The target is the SOS response-associated peptidase from Verrucomicrobium.

Target sequence: MCGRFRYRGMTIESDELKHVPGLEIRKAFPPRFNIAPTQLSPIVRATKDGGHEVEALRWGLLPFWAKDQSFGAKTINARAETVPEKPAFRNAFRFRRCLVLSHGFFEWETTPTGKQPWLFTLPGESLMVFAGLWESWTPKDAPPETPPTETFSILTTTATTRGAWIHDRFPVVLAPEDWVHWMDDSISPQELERLVQKVQTGHAATEMNQWPVTRKMSNARYEAPDAVEPLSTQGKEGTDLLL

Starting minibinder sequence: DDDDDDDDDDMTPEERFYYRIYDRWNHEYPGENRGGPYMTEAEFKRFARENIDDLSPEELEIFREILRR

The two are predicted to dock like this:
Amino acid sequence: MCGRFRYRGMTIESDELKHVPGLEIRKAFPPRFNIAPTQLSPIVRATKDGGHEVEALRWGLLPFWAKDQSFGAKTINARAETVPEKPAFRNAFRFRRCLVLSHGFFEWETTPTGKQPWLFTLPGESLMVFAGLWESWTPKDAPPETPPTETFSILTTTATTRGAWIHDRFPVVLAPEDWVHWMDDSISPQELERLVQKVQTGHAATEMNQWPVTRKMSNARYEAPDAVEPLSTQGKEGTDLLL
Amino acid sequence: DDDDDDDDDDMTPEERFYYRIYDRWNHEYPGENRGGPYMTEAEFKRFARENIDDLSPEELEIFREILRR
């Protein structure tokens, strides 16, 4: 399960998304070192007027028909292999695809001494964009003017050879040339399979950096800059270093 | 540790009814990939009523309960 990521932040003047047409960035998003389920995080989605927007959505997707917000605990990830068919995801896959903005994700290696977290990044800690789905939800008996709860899920796939020894599932990391395609175009199940295969065999799979980080990351509320530092540079903690 | 599937086995009977009606309603929607349609409670009730002959006995009982709210 892919349940933690980090984000280096965004200002109104940021240009990491300059190739997304008609994108308006109306607010800054601060750095986050340990984004966990139920928390808000910036996503990019298509707007009805033909442009795109950045909005903070809650992690843990709530389909229209969900009884209450607890359903979101099971929908932080959507397996790309089944997303076109799963009731929680199939309508969002057709109509409500988004980009989940990040600068890396965490996964835990099972070791004889416990679970060791690893941070995965792109070269230069560049923007790492996950294929996502979003939904808008209100309680069934809510007044008509009730603001919806907007939520997202992250697509996952089988981890590639470079990271597979750490964990068996990774987020679907989209190449920049596929960002607008994912949001704006019709995506058949066959096209989804093509996108996933491209991720598994492409530059993200072969160029991803990985390093062990502090086991304090096992606490979902730990929020400090050292959460993203390689253990080899921390030395004084006496943690196990993988070489 | 098989709880990551998001299986429809986790839906209540009422949730399954809402899903089936919503999925059919969206199927008939000619919509675009720019947020798609939202189904309000009023639209749910109207569409389910228009398709009442397609409801199972269990769904019909659930629908009667929903209408009493």

All structures and binding effects here are computed rather than measured, so they may be mistaken.

## Round 1: Met11 and Asn33

The first substitutions in the binder are methionine 11 to tryptophan and asparagine 33 to tyrosine, both in loops. Met11 rests against the target's Trp65 and Pro87, while Asn33 touches target Phe95 and hydrogen-bonds to the backbone of Met183.

Computed binding goes down sharply, and the starting design stays. The variant has no reliable pose to inspect. Either large ring might crowd its site, but their effects cannot be separated.

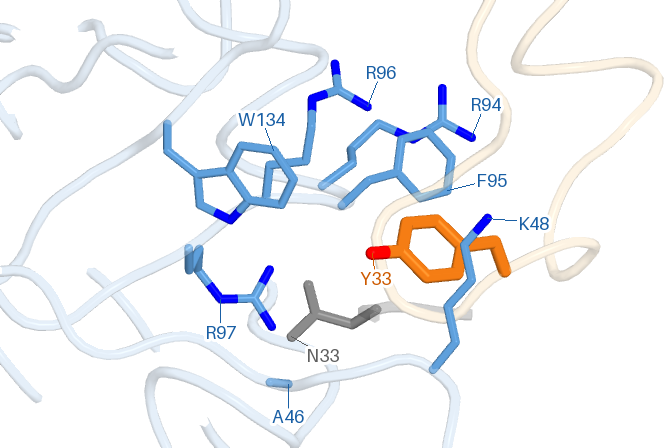
Asparagine 33 to tyrosine near target Phe95 and Arg96, with the variant laid onto the earlier pose, the old side chain gray, the new one orange and target residues blue. The close-ups each come from a single predicted structure, whose polar contacts are dashed; the text goes by what most predictions agree on, which may be fewer bonds.

## Round 2: Asp5 and Tyr22

Next come aspartate 5 to glutamate, in the N-terminal loop, and tyrosine 22 to tryptophan, in the first helix. Asp5 forms a salt bridge with target Arg79. Tyr22 lies against the target's Phe64 and Asn91 and hydrogen-bonds to its Arg96.

Predicted binding is essentially unchanged, and neither is kept. Glu5 only grazes target Lys86. Trp22 retains the Phe64 and Asn91 contacts and adds target Trp65, which may make up for the lost hydrogen bond.

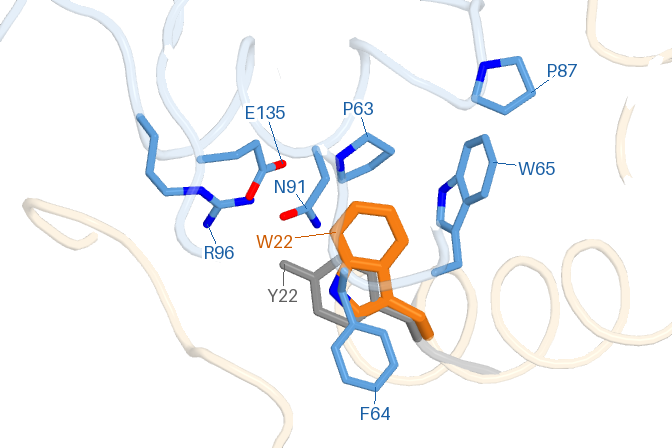
Tyrosine 22 to tryptophan, beside target Phe64, Trp65, Asn91 and Arg96.

## Round 3: Asn26 and Tyr38

This round changes asparagine 26 to serine in the first helix and tyrosine 38 to histidine in the following loop. Asn26 touches target Phe95, and Tyr38 leans on target Trp134 and Ser136.

The pair is expected to enhance affinity, and this becomes the best design so far. Ser26 hydrogen-bonds to target Asn91, and His38 settles against target Arg96 and Trp134. The binder's Tyr22 also gains a hydrogen bond to Asn91, and its His27 engages target Arg94. Smaller polar side chains may let the helix seat better, though neither substitution can be credited alone.

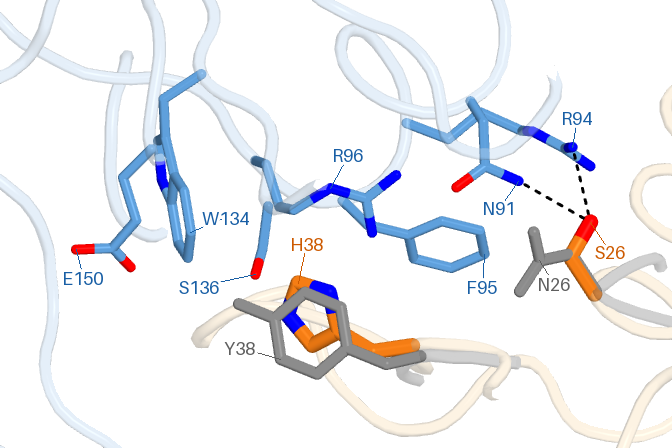
Tyrosine 38 to histidine and asparagine 26 to serine, with target Asn91, Phe95, Arg96 and Trp134.

## Round 4: Glu15 and Asn33

Here the substitutions are glutamate 15 to methionine and asparagine 33 to leucine. Glu15, in the first helix, contacts target Trp65 and Lys67 and hydrogen-bonds to the Lys67 backbone. Asn33 now has no stable partner.

Together they are predicted to be very damaging and are dropped. No dependable pose emerges. Methionine is a poor replacement for a carboxylate as a hydrogen-bond acceptor, but a hydrophobic residue at position 33 could also be responsible.

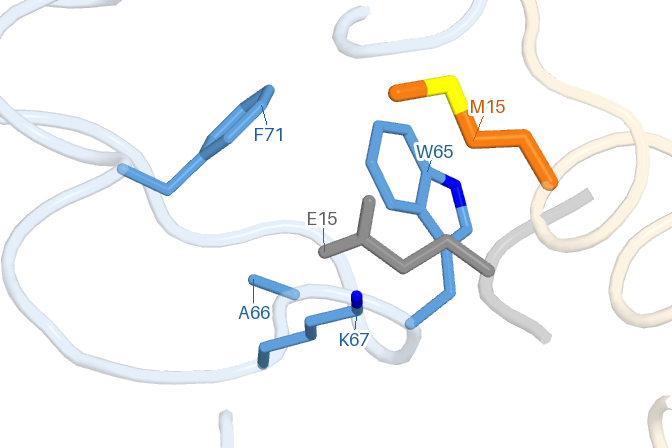
Glutamate 15 to methionine, near target Trp65 and Lys67.

## Round 5: His27 and Pro37

Histidine 27 to tryptophan is paired with proline 37 to tyrosine. His27, in the first helix, lies along target Arg94 and hydrogen-bonds to it. In the loop, Pro37 sits against target Phe95, with its backbone hydrogen-bonded to target Arg96.

Predicted binding is reduced, so both are discarded. Trp27 still touches Arg94 but loses the hydrogen bond, and Tyr37 only brushes Arg96. The binder's Arg34 and Gly35 lose hydrogen bonds too, suggesting that the rigid proline helps shape this loop.

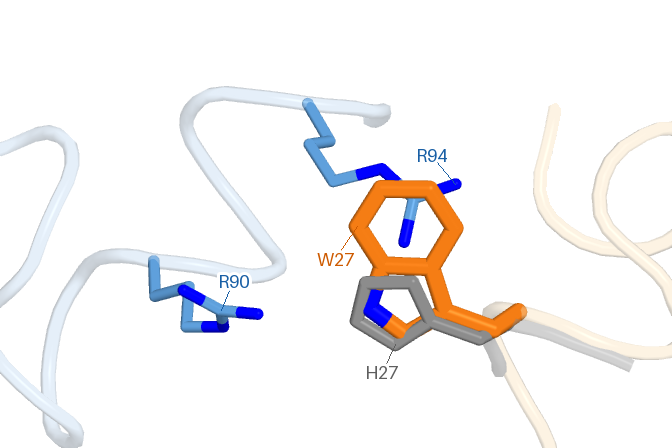
Histidine 27 to tryptophan, beside target Arg90 and Arg94.

## Round 6: Tyr22 and Asn33

The binder now takes tyrosine 22 to phenylalanine and asparagine 33 to aspartate. Tyr22 contacts the target's Phe64 and Asn91 and hydrogen-bonds to its Asn91 and Arg96, while Asn33 remains unengaged.

These changes are predicted to be harmless, but bring no gain and are not kept. Phe22 preserves the packing without the hydrogen bonds, so the ring probably matters more than the hydroxyl. Asp33 makes only glancing contact with target Lys48.

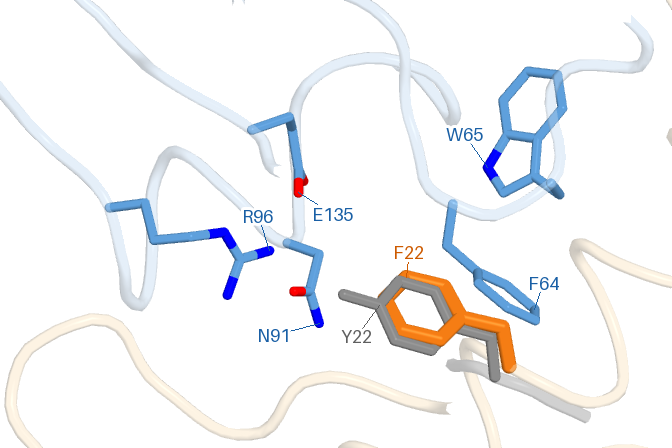
Tyrosine 22 to phenylalanine, with target Phe64, Asn91 and Arg96.

## Round 7: Asp23 and Glu41

Two acidic residues change length: aspartate 23 to glutamate and glutamate 41 to aspartate. Asp23, in the first helix, forms a salt bridge with target Arg90. Glu41, in the second helix, touches target Lys140.

Computed binding holds about level, and the best design so far stands. Glu23 keeps the salt bridge and also lies along Arg90, so either acid seems to serve. Asp41 ends up near the like-charged target Asp141, with no evident net cost.

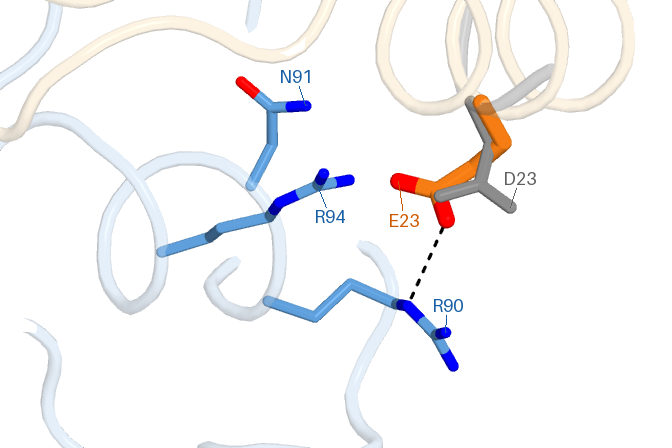
Aspartate 23 to glutamate, near target Arg90, Asn91 and Arg94.

## Round 8: His27 and Met39

Histidine 27 to aspartate and methionine 39 to glutamate both add negative charge. His27 hydrogen-bonds to target Arg94, and the loop residue Met39 rests on target Phe64.

This combination is expected to reduce affinity and is set aside. Asp27 does form a salt bridge with Arg94, but Glu39 hardly reaches Phe64, and the binder's Arg34 loses part of its hold. A carboxylate probably suits that aromatic surface less well than methionine, a loss the new salt bridge may not cover.

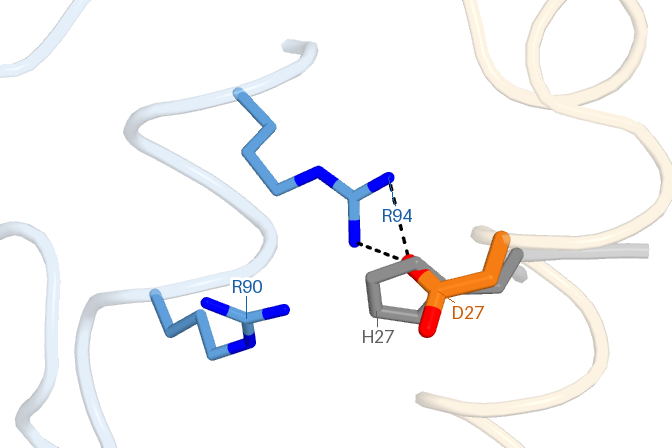
Histidine 27 to aspartate, with target Arg90 and Arg94.

## Round 9: Asp5 and Tyr19

The substitutions are aspartate 5 to asparagine and tyrosine 19 to methionine. Asp5 now only skims target Arg79 and Lys86, whereas Tyr19, in the first helix, presses against target Trp65 and Pro87.

Computed binding goes down, and neither is retained. Asn5 stays peripheral, Met19 keeps both partners, and the binder's Asn33 even gains contacts, so the cause is unclear. The binder's Met11 does lose Pro87, and its Pro30 loses target Phe95, perhaps because a flexible chain supports the interface less well than a ring.

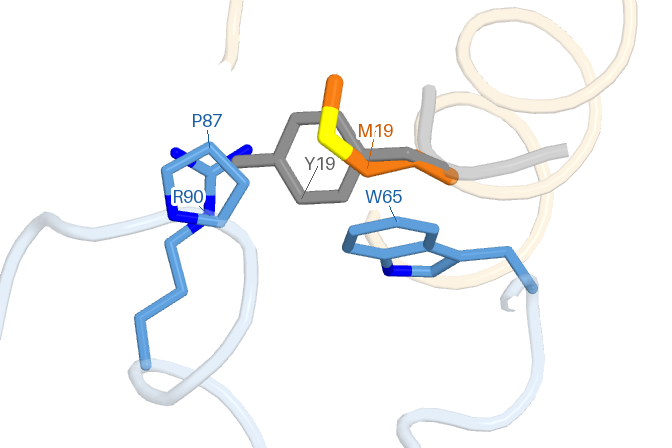
Tyrosine 19 to methionine, beside target Trp65, Pro87 and Arg90.

## Round 10: Arg34 and Glu41

Arginine 34 to glycine comes with a repeat of glutamate 41 to aspartate. From its loop, Arg34 lies against the target's Ala46, Thr47 and Gly50, hydrogen-bonds to the backbone of Thr47, Gly50 and Gly51, and forms a salt bridge with Asp184. Glu41 touches target Lys140.

Predicted binding is greatly reduced, and the pair is rejected. Gly34 makes only faint contact, and Asp41 again sits near target Asp141. Since Asp41 appears tolerated in round 7, the missing arginine is the likely cause: glycine offers none of its reach, charge or side-chain hydrogen bonds.

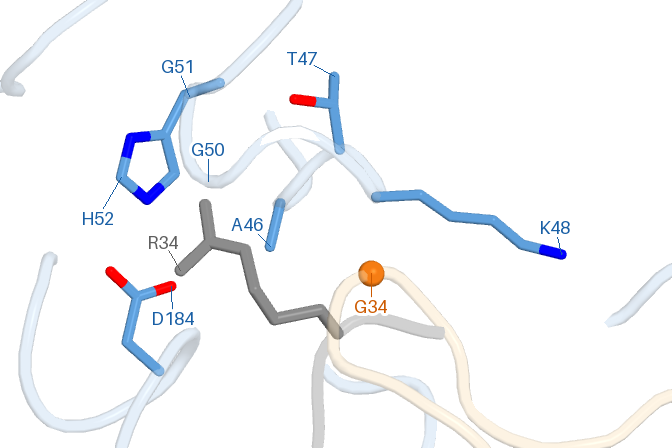
Arginine 34 to glycine, with target Ala46, Thr47, Gly50, Gly51 and Asp184.

## Round 11: Pro37 and Met39

Proline 37 to leucine and methionine 39 to asparagine alter the same loop. Pro37 engages target Phe95 and Arg96, and Met39 contacts target Phe64.

The changes are predicted to be harmful and go no further. Asn39 still reaches Phe64, but Leu37 loses Phe95 and the backbone hydrogen bond to Arg96. As in round 5, proline's control of loop shape may matter, although a polar residue at position 39 could contribute.

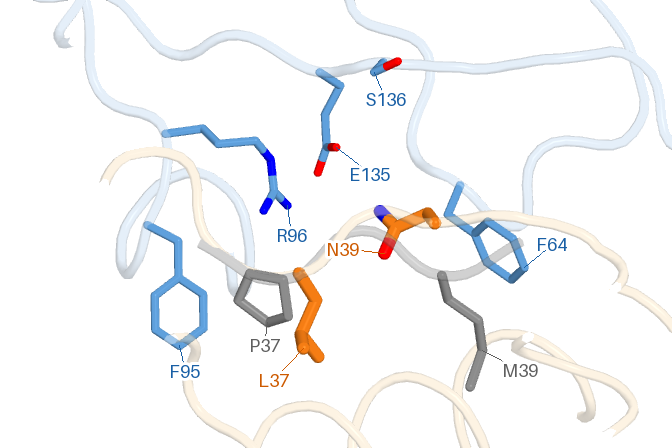
Proline 37 to leucine and methionine 39 to asparagine, near target Phe64, Phe95 and Arg96.

## Round 12: Asp23 and Pro30

Aspartate 23 to glutamate returns, now with proline 30 to methionine. Asp23 pairs with target Arg90, and Pro30, in the loop after the first helix, touches target Phe95.

Predicted binding is about unchanged, so neither is adopted. Glu23 again holds the salt bridge. Met30 finds no lasting partner and binder His27 loses target Arg94, while binder Asp2 picks up target Met1. These shifts may cancel, or each may count for little.

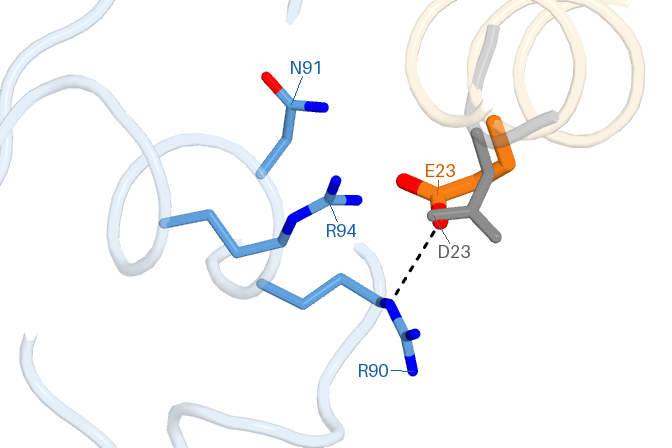
Aspartate 23 to glutamate, beside target Arg90 and Arg94.

## Round 13: Asp8 and Tyr18

This round tries aspartate 8 to glutamate and tyrosine 18 to arginine. Asp8, in the N-terminal loop, touches target Lys86 and Pro87. Tyr18, in the first helix, meets target Phe64, Trp65 and Lys140.

The pair is predicted to be tolerated, without a gain, and is not kept. Glu8 retains Pro87, while Arg18 retains Trp65 and Lys140 but loses Phe64. Arginine's long chain and flat tip may partly stand in for the ring.

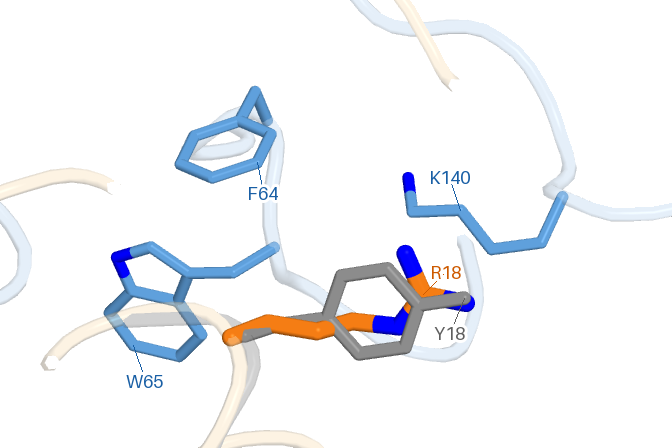
Tyrosine 18 to arginine, with target Phe64, Trp65 and Lys140.

## Round 14: Gly36 and His38

The loop receives glycine 36 to leucine and histidine 38 to threonine. Gly36 lightly brushes target Phe95 and Arg96, and His38 rests against target Arg96 and Trp134.

Computed binding goes down, leaving the best design so far in place. Leu36 reaches Trp134, but Thr38 disengages, and the backbones of binder Gly35 and Pro37 lose their hydrogen bonds to Arg96. The loop may need glycine's backbone freedom, histidine's ring, or both.

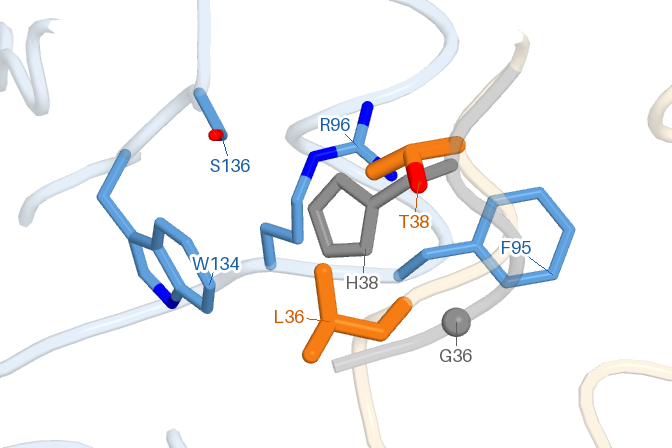
Glycine 36 to leucine and histidine 38 to threonine, near target Phe95, Arg96 and Trp134.

## Round 15: Tyr22 and His38

Tyrosine 22 to leucine is combined with histidine 38 to tyrosine, which restores the starting residue. Tyr22 contacts target Phe64, Asn91 and Arg96, and His38 contacts target Arg96 and Trp134.

These substitutions are expected to reduce affinity, and both are dropped. Leu22 keeps Phe64 and Asn91 without hydrogen bonds, and Tyr38 trades Trp134 for target Ser136. Farther off, binder Met11 and Glu15 lose target Trp65 and Lys67, respectively. With tryptophan and phenylalanine apparently tolerated, position 22 may prefer a ring, but undoing part of round 3 could equally explain the result.

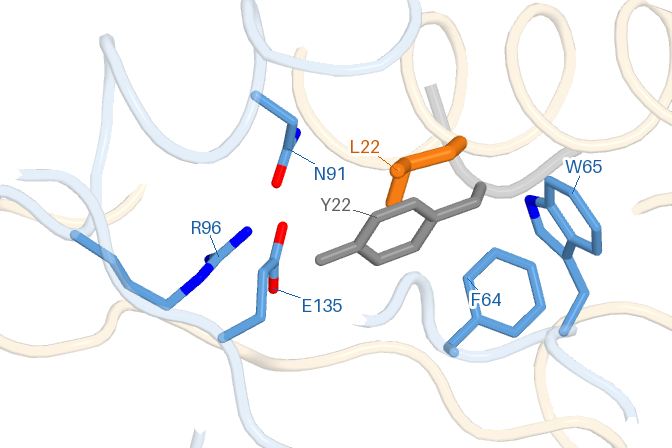
Tyrosine 22 to leucine, beside target Phe64, Asn91 and Arg96.

## Round 16: Asp10 and Asn33

Aspartate 10 to proline and asparagine 33 to glutamate both fall in loops. Asp10 forms a salt bridge with target Lys74, while Asn33 has no consistent contact.

Predicted binding is improved, and both join the best design so far. Glu33 lies against target Lys48 and forms a salt bridge with it, plausibly because it reaches farther than the aspartate of round 6. Pro10 gives up Lys74 and gains no partner. It might stiffen its loop, but its contribution is not isolated.

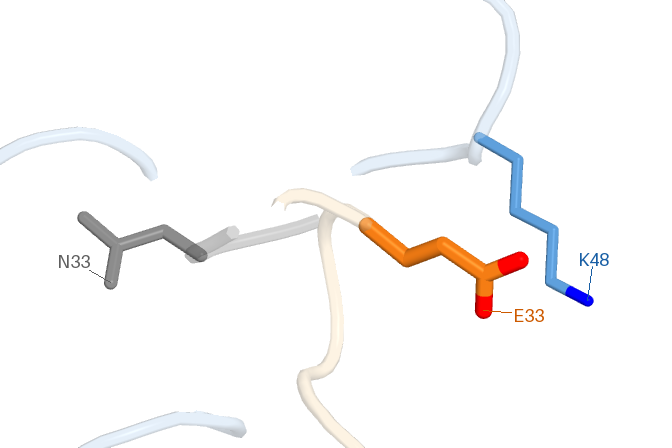
Asparagine 33 to glutamate beside target Lys48, with the old binder laid onto the new pose.

## Round 17: Asp3 and His27

The substitutions are aspartate 3 to tyrosine and histidine 27 to tyrosine. Asp3, in the N-terminal loop, has no regular partner, and His27 hydrogen-bonds to target Arg94.

Computed binding stays about the same, and neither is carried forward. Tyr3 touches target Met1 and Ala73. Tyr27 keeps contact with Arg94 and hydrogen-bonds to target Arg90, while binder Tyr19 stops resting against Arg90. The helix may simply be exchanging contacts, and those made by a presumably mobile tail may add little.

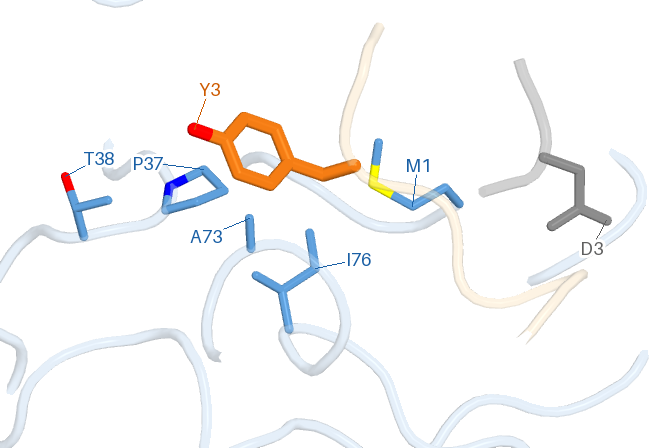
Aspartate 3 to tyrosine near target Met1 and Ala73, with the old binder laid onto the new pose.

## What the predictions favor

The best design overall comes from round 16 and carries Pro10, Ser26, Glu33 and His38. Its predicted binding is greatly improved over the start, and its interface is modelled with confidence.

Final sequence: DDDDDDDDDPMTPEERFYYRIYDRWSHEYPGEERGGPHMTEAEFKRFARENIDDLSPEELEIFREILRR

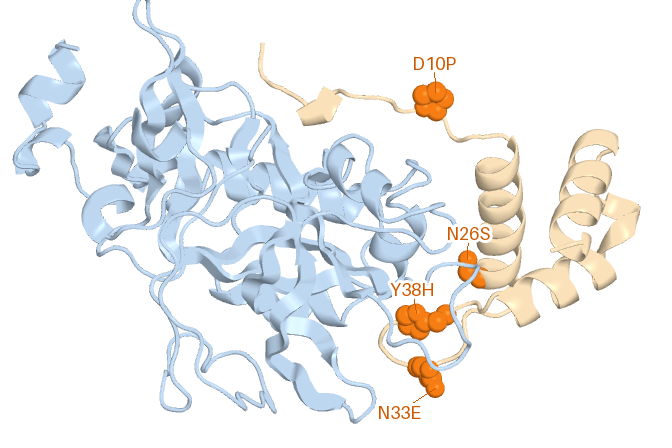
The final complex, with the target pale blue, the binder pale orange and side chains that differ from the start as orange spheres.

In and just before the binder's first helix, the predictions favor hydrophobic and aromatic side chains over the target's Phe64, Trp65 and Pro87: Met11, Tyr19 and a ring at position 22, with more latitude at 18. Around these belong polar partners: Glu15 for the backbone of target Lys67, either acid at 23 for target Arg90, and a small serine at 26 for target Asn91. Histidine or tyrosine at 27 suits target Arg94.

In the following loop, Arg34 is the clearest predicted anchor, joining the target's backbone around Thr47 to its Asp184. The models also favor Glu33 for target Lys48, Gly36 and Pro37 to present the loop's backbone to target Arg96, His38 against target Trp134, and Met39 on Phe64.

The predictions argue against removing Arg34, replacing Gly36 or Pro37 with larger residues, making position 39 polar, or putting bulkier or more hydrophobic side chains at 11, 15 and 33. Each of these warnings rests on paired substitutions, so the blame on any single position remains an inference.